Substitutions in a minibinder for the RCK domain of CE2102

The target is the RCK C-terminal domain of the uncharacterized transporter CE2102 from Corynebacterium efficiens.

Target sequence: VDGHPYSDIDLDYRRIFVSDESMVGVPLAKLRNRIPGMLITRIRRGDTDLIAHPDMTLQLGDLVRVVAPAERIKEATHIFGD

Starting binder sequence: ERERERERERELRRRLFRQALRFVIEDYGAYGDNRPFKDYDGGRPLTPSEVISRLFPQISQFVDEVVRLQ

Folding the sequences together gives this model.
């Protein structure tokens, strides 16, 4: 029975290599519709760490740091390509 | 019942927000690479305060999404 979610939601994070071309070229603001409940906080591109911004796009080879509920972390890995 | 449920939701939102913020702070300097963040269009490295300011609305939206998915 799923009465009320008084179970503590616990967040986790993972650094995920962007290797799925479907995630490239789309503004992060639009990607959020495809990944609700997942937050990108850092994008490492080459030697530069970039703060996530709604207008930016991902590139293959970016290393993104994704925050999400712990049970969704494996899903995030598959979405971005691992 | 509804008032108690709203209070529990507020507490959950605060906890999730603090946890997400803690991950950002830890990643920025205290426990991670200790490399400063830049804006996506370049420029000088951002201070921790600037990073928090830039991420604050995104963290708020994220918390709303997580709560709604429950």
């Amino acid at each position: 029975v799923d009465g009320h979610p008084y179970s503590d939601i616990d967040l986790d994070y993972r650094r995920i290599f962007v290797s799925d071309e479907s995630m490239v070229g789309v503004p992060l603001a639009k990607l959020r519709n495809r990944i609700p409940g997942m937050l990108i906080t850092r994008i490492r591109r080459g030697d530069t760490d970039l703060i996530a911004h709604p207008d930016m796009t991902l590139q293959l080879g970016d290393l993104v740091r994704v925050v999400a509920p712990a049970e969704r972390i494996k899903e995030a890995t598959h979405i971005f390509g691992d | 019942e509804r008032e108690r449920e709203r209070e529990r939701e507020r507490e959950l939102r605060r906890r999730l927000f603090r946890q997400a913020l803690r991950f950002v702070i830890e990643d920025y300097g205290a426990y991670g690479d200790n490399r400063p963040f830049k804006d996506y269009d370049g420029g000088r490295p951002l201070t921790p305060s600037e990073v928090i300011s830039r991420l604050f609305p995104q963290i708020s939206q994220f918390v709303d999404e997580v709560v709604r998915l429950q």

Every structure and binding effect described here is a computed prediction, and nothing has been measured.

1. Problem: How does a candidate with the binder substitutions L46W+F62I compare with the parent, meaning the best design so far? Solution: Predicted binding is weaker, so the starting design remains the parent. Phe62, in the binder's second helix, covers a largely nonpolar target patch of Leu11, Gly37, Met38, Leu39, Val67 and Ala68. The smaller isoleucine misses Leu11 and Ala68, while the binder's loop residue 46 meets target Ile51 either way. Poorer coverage is a plausible cause, though neither substitution is tested alone.

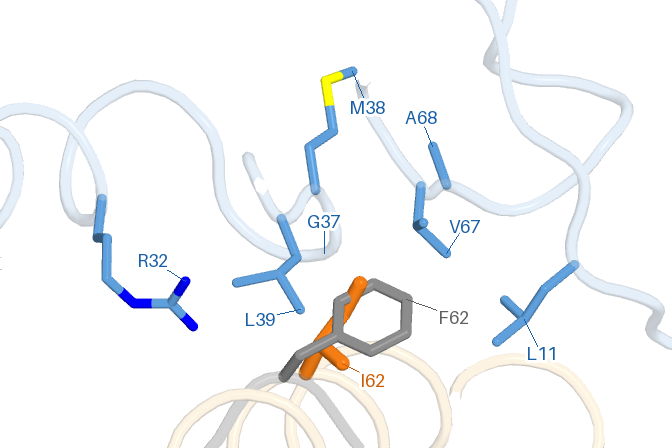
F62I near target Leu11, Leu39, Val67 and Ala68, with the old side chain gray, the new one orange and target residues blue. Each close-up shows one of several predicted models, with close polar atoms joined by dashes; the text goes by what most predictions agree on, which may be fewer bonds.

2. Problem: What does E1D+V51I do? Solution: The pair is predicted to be neutral and, like any candidate that fails to beat the parent, is dropped. Binder residue 1 has no lasting contact in either form. Isoleucine at binder position 51, in the second helix, turns a glancing contact with the target's own Ile51 into a closer one, without evident gain.

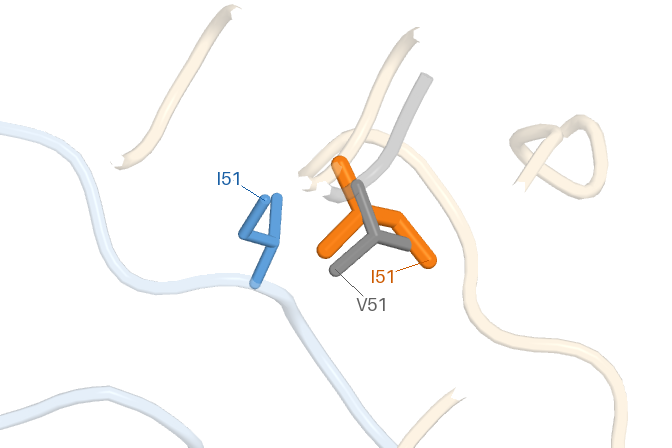
Binder V51I beside target Ile51.

3. Problem: How does D41N+V51I+E65D fare? Solution: Predicted binding is about the same. Binder Glu65 forms a salt bridge with target Arg32 and a hydrogen bond to the target's Gly37 backbone. The shorter aspartate loses both and rests against target Pro36, suggesting that these bonds are dispensable here. Binder residue 51 again meets target Ile51, and loop residue 41 stays free.

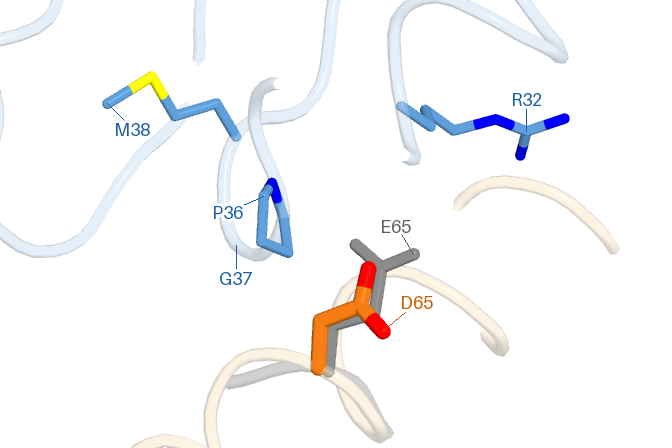
E65D near target Arg32, Pro36 and Gly37.

4. Problem: What follows from R35K+Y40S, both in the binder's loop? Solution: The effect is predicted to be neutral. Lysine keeps the hydrogen bond to the target's Asp47 backbone, moves the salt bridge from target Asp49 to Asp47, and avoids the like charge of target Arg44. Serine gives up the tyrosine's contacts with target His53, Asp55 and Met56. Either those contacts matter little or the changes offset each other.

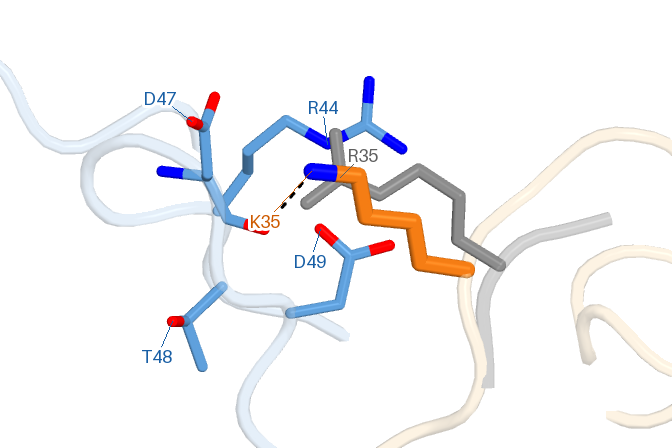
R35K among target Arg44, Asp47 and Asp49.

5. Problem: What happens with F23W+L55G+Q61N? Solution: The combination is predicted to be strongly deleterious, and the binder can no longer be placed reliably. In the parent, Phe23 of the first helix lies against target Leu11, Asp12, Tyr13 and Val67, while Leu55 meets target Ile51 and Gln61 meets target Arg32. Tryptophan may crowd its site, and glycine removes a nonpolar side chain and tends to destabilize helices, but the cause cannot be isolated.

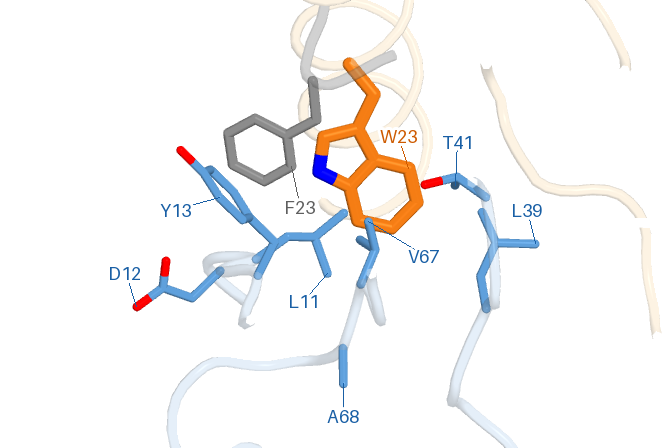
F23W laid onto the parent's pose, near target Leu11, Tyr13 and Val67.

6. Problem: How does F23I+F37V compare? Solution: Predicted binding is stronger, and this candidate becomes the parent. Binder Ile23 reaches the same target residues as phenylalanine, so an aromatic ring appears unnecessary. Binder loop residue 37 shifts from target Arg42 and Ile51 to Asp49, and binder Gln19 gains a hydrogen bond to the target's Ile9 backbone. Smaller side chains may let the binder settle more closely, though the credit belongs to the pair.

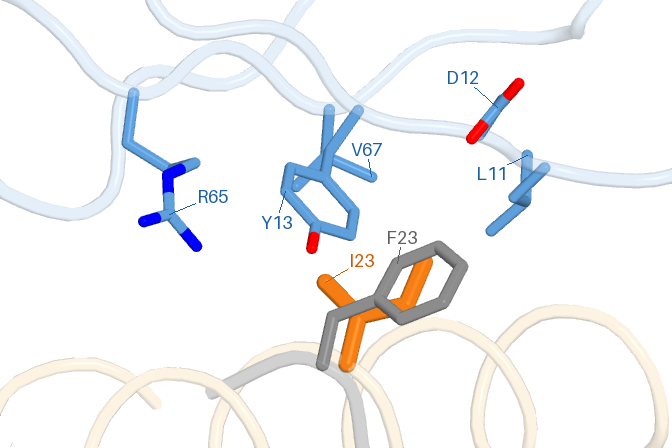
F23I against target Leu11, Asp12, Tyr13 and Val67.

7. Problem: What is the effect of D33N+L55F+F62W? Solution: Predicted binding is much weaker. Binder Trp62 hydrogen-bonds to the target's Gly37 backbone but loses target Val67 and Ala68. Binder Phe55 keeps the leucine's partners, target Thr41 and Ile51, while loop residue 33 loses its salt bridge to target Arg44. Binder Gln19 also loses its hydrogen bonds to the target backbone, so the larger rings may be prying the surfaces apart.

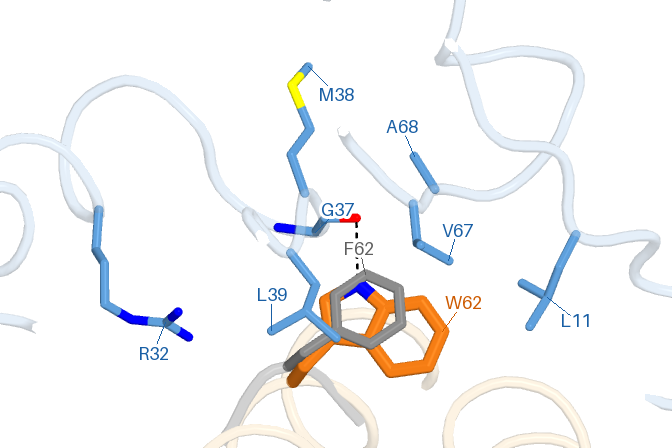
F62W near target Gly37, Val67 and Ala68.

8. Problem: Does R15Q+V51L change anything? Solution: Predicted binding is essentially unchanged. Glutamine in the binder's first helix gives up the arginine's contact with target Ser7. Leucine at binder position 51 meets target Ile51 as valine does, suggesting that this spot accepts several aliphatic shapes.

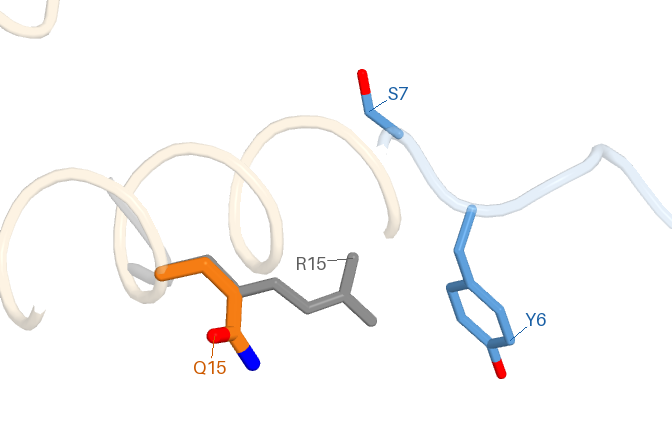
R15Q near target Tyr6 and Ser7.

9. Problem: What about A20V+D33N? Solution: This pair is predicted to be neutral. Valine in the binder's first helix only grazes target Leu11 and Leu39, little more than alanine does. Binder Asn33 loses the salt bridge to target Arg44 but also removes a negative charge near target Asp49. Its tolerance here points toward L55F or F62W as the trouble in candidate 7.

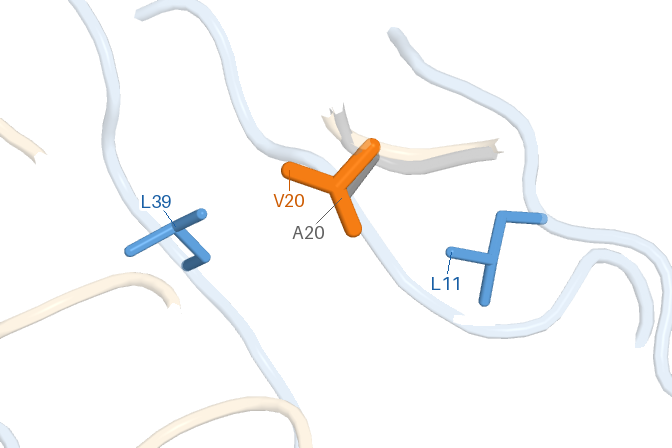
A20V near target Leu11 and Leu39.

10. Problem: How does Q19L+A20L+Q58N fare? Solution: It is predicted to be deleterious. Binder Leu20 gains nonpolar contact with target Leu39 and Val67, but the Leu19 side chain cannot hydrogen-bond to the backbone of target Ile9 and Leu11. Binder Asn58, shorter than glutamine, loses the bond to the target's Ala52 backbone. These losses, along with binder Ile23 leaving target Asp12 and Tyr13, may outweigh the added contact.

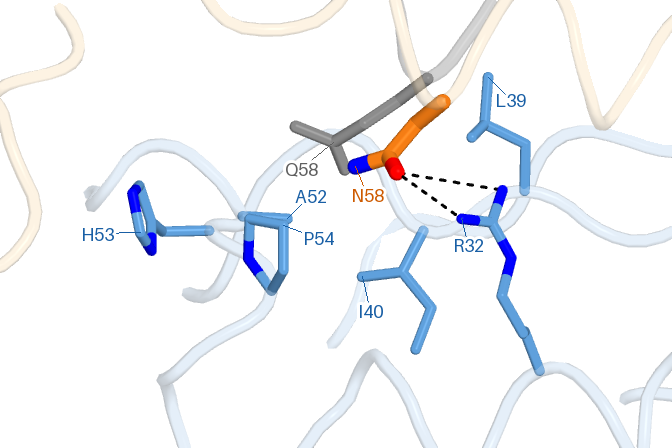
Q58N near target Leu39, Ala52 and Pro54.

11. Problem: What does R54E+Q58K+F62I, all in the second helix, do? Solution: Predicted binding is far weaker. Binder Glu54 still meets target Ile51, and binder Lys58 keeps the bond to the target's Ala52 backbone while adding contact with target Leu39. Isoleucine at binder position 62 loses target Leu11, Val67 and Ala68. That echoes candidate 1, although the altered charges may also contribute.

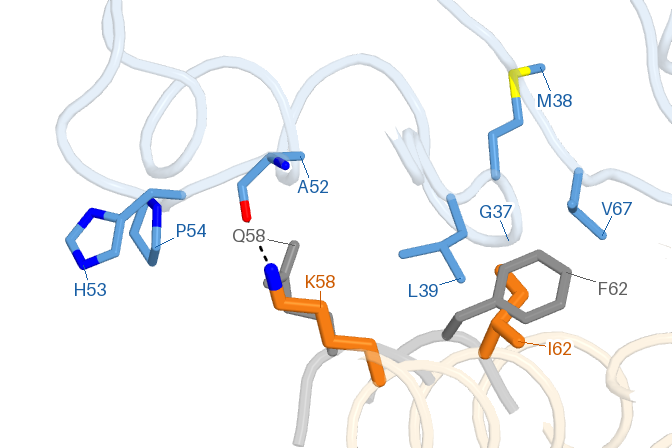
F62I and Q58K near target Leu39, Ala52 and Val67.

12. Problem: What comes of D33R+R54Q+Q61N? Solution: The set is predicted to be neutral. Binder Arg33 has no persistent partner, Gln54 retains the contact with target Ile51, and Asn61 only brushes target Arg32. Binder Arg15 meanwhile gains a salt bridge to target Asp10 and a bond to the target's Ile9 backbone. Neither the acid at binder position 33 nor the base at 54 appears essential.

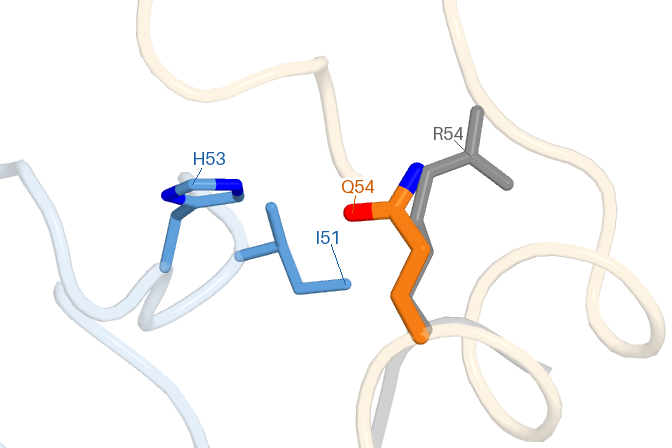
R54Q beside target Ile51 and His53.

13. Problem: How does the loop respond to V37I+Y40V? Solution: Predicted binding stays level. Binder Ile37 meets target Arg42 and Ile51 in place of Asp49. Binder Val40 withdraws from target His53 and Met56 and just skims Leu50. As in candidate 4, losing the tyrosine ring carries no clear net cost.

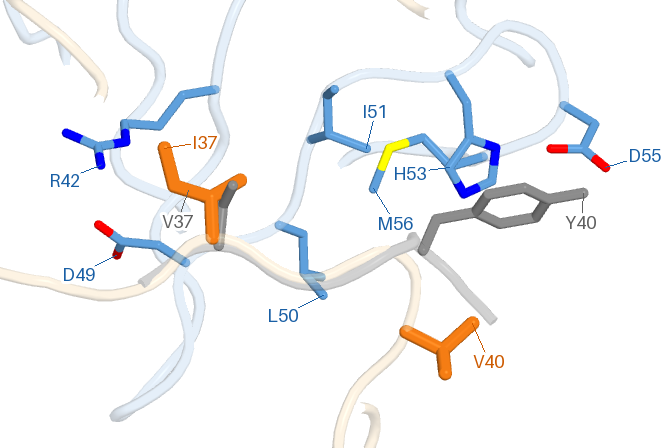
V37I and Y40V near target Arg42, Ile51, His53 and Met56.

14. Problem: What is the result of A30R+Y40H+D41R, also in the loop? Solution: The combination is predicted to be beneficial and becomes the parent. Binder His40 keeps the tyrosine's contacts with target His53 and Met56, and neither new arginine has a lasting partner. Added positive charge might suit nearby target acids such as Asp55, but direct contacts do not explain the gain. Binder Arg15 does engage target Ile9 and Asp10, yet it also does so in the neutral candidate 12.

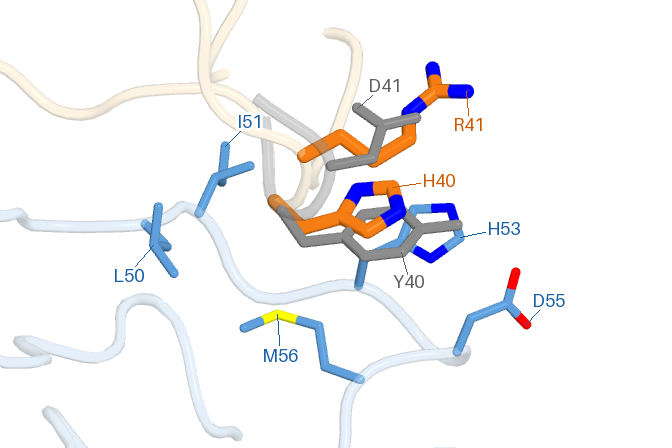
Y40H and D41R near target His53, Asp55 and Met56.

15. Problem: Does Y31L+E65D make a difference? Solution: No clear change in binding is predicted. Binder loop residue 31 loses only faint contacts with target Tyr13 and Arg15. Binder Asp65 this time keeps the salt bridge to target Arg32, though it again loses the bond to the target's Gly37 backbone.

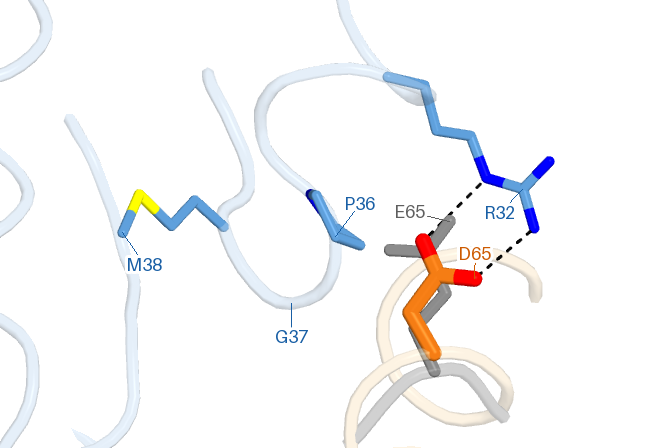
E65D near target Arg32 and Gly37.

16. Problem: What if Q61N+E65D shortens both side chains facing target Arg32? Solution: The pair is predicted to be neutral. Binder Asn61 still touches that arginine but loses its hydrogen bond, while binder Asp65 holds the salt bridge and trades the bond to target Gly37 for contact with Pro36. This polar edge seems forgiving of length.

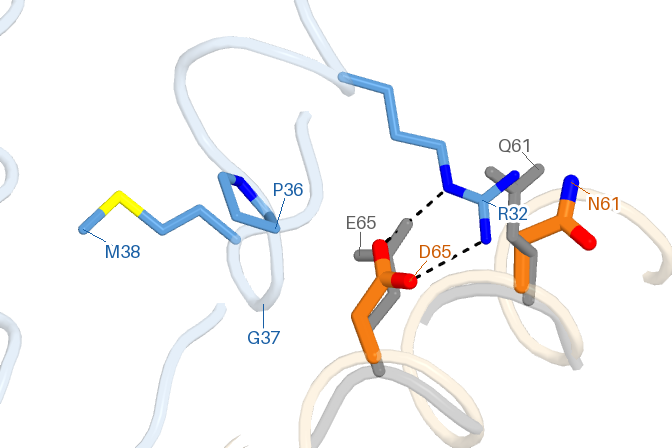
E65D and Q61N near target Arg32, Pro36 and Gly37.

17. Problem: How does D27Y+F62D compare? Solution: Predicted binding is much weaker. Binder Asp62 forms a salt bridge with target Arg32 but retains only Leu39 of the target's nonpolar patch. Residue 27, in the binder's first helix, loses just marginal contacts with target Tyr13 and Arg65. Replacing a well-packed ring with a small charged group is therefore the likelier cause.

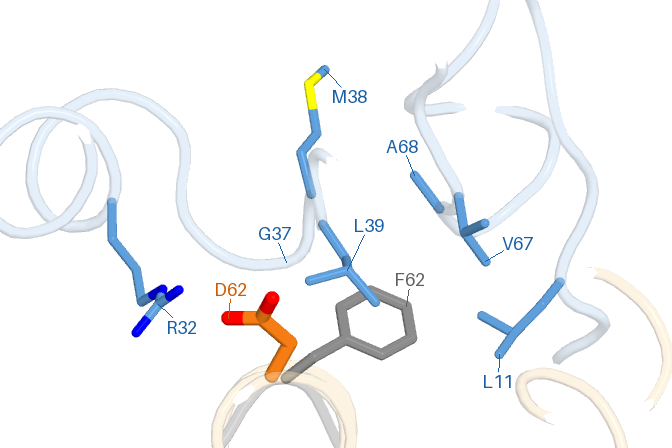
F62D near target Leu11, Arg32, Leu39 and Val67.

18. Problem: What does D39Y+L46H+L69F bring? Solution: It is predicted to be strongly deleterious. In the binder's loop, Tyr39 gains target His53 and a hydrogen bond to Asp55, and the more polar His46 still meets target Ile51. In the second helix, Phe69 adds target Arg72 to its contact with Pro36. However, binder Leu55 loses target Ile51 and binder Gln19 loses its bond to target Ile9. The new contacts may come at the expense of the central fit, though no single culprit emerges.

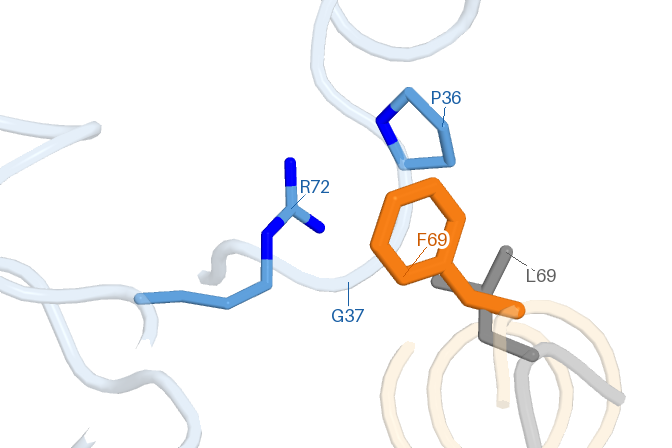
L69F near target Pro36 and Arg72.

19. Problem: What is the effect of R44P+R54L? Solution: Predicted binding is about the same, so the parent stands. Binder loop residue 44 stays clear of the target as either arginine or proline. Binder Leu54 keeps target Ile51 and adds His53, consistent with a contact that needs carbon atoms more than positive charge.

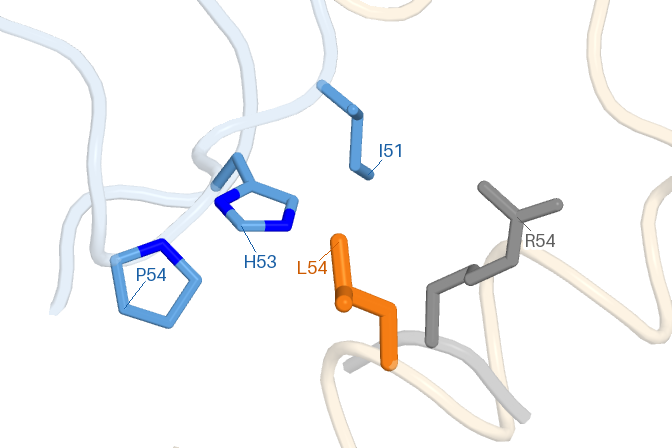
R54L against target Ile51 and His53.

The best design overall is candidate 14, which carries F23I+A30R+F37V+Y40H+D41R and is predicted to bind more strongly than the starting design, with a confidently modelled interface.

Final binder sequence: ERERERERERELRRRLFRQALRIVIEDYGRYGDNRPVKDHRGGRPLTPSEVISRLFPQISQFVDEVVRLQ

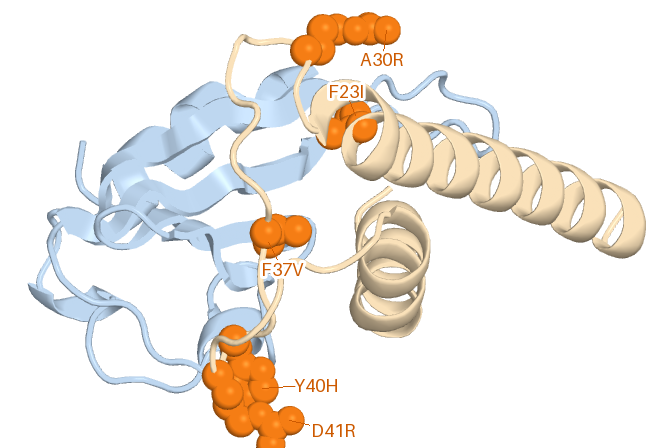
The final complex, with the target pale blue, the binder pale orange and side chains that differ from the start as orange spheres.

The predictions favor a binder that covers the target's nonpolar patch around Leu11, Leu39 and Val67 with Phe62 and a compact Ile23. Every candidate replacing Phe62, whether with isoleucine, tryptophan or aspartate, has weaker predicted binding, although each also carries other substitutions. The predictions also favor keeping binder Gln19 and Gln58 to hydrogen-bond with the target backbone, and Leu46 and Leu55 against target Ile51.

In the loop, the favored binder has a small nonpolar Val37, His40 beside target His53 and Met56, and arginines at 30 and 41, with the backbone of Lys38 pairing with the target strand at Asp49 and Ile51. Binder positions 33, 51, 54, 61 and 65 appear more tolerant. The modelled results argue against combinations that put tryptophan at binder position 23, glycine or phenylalanine at 55, or new peripheral contacts in place of central packing and hydrogen bonds to the target backbone.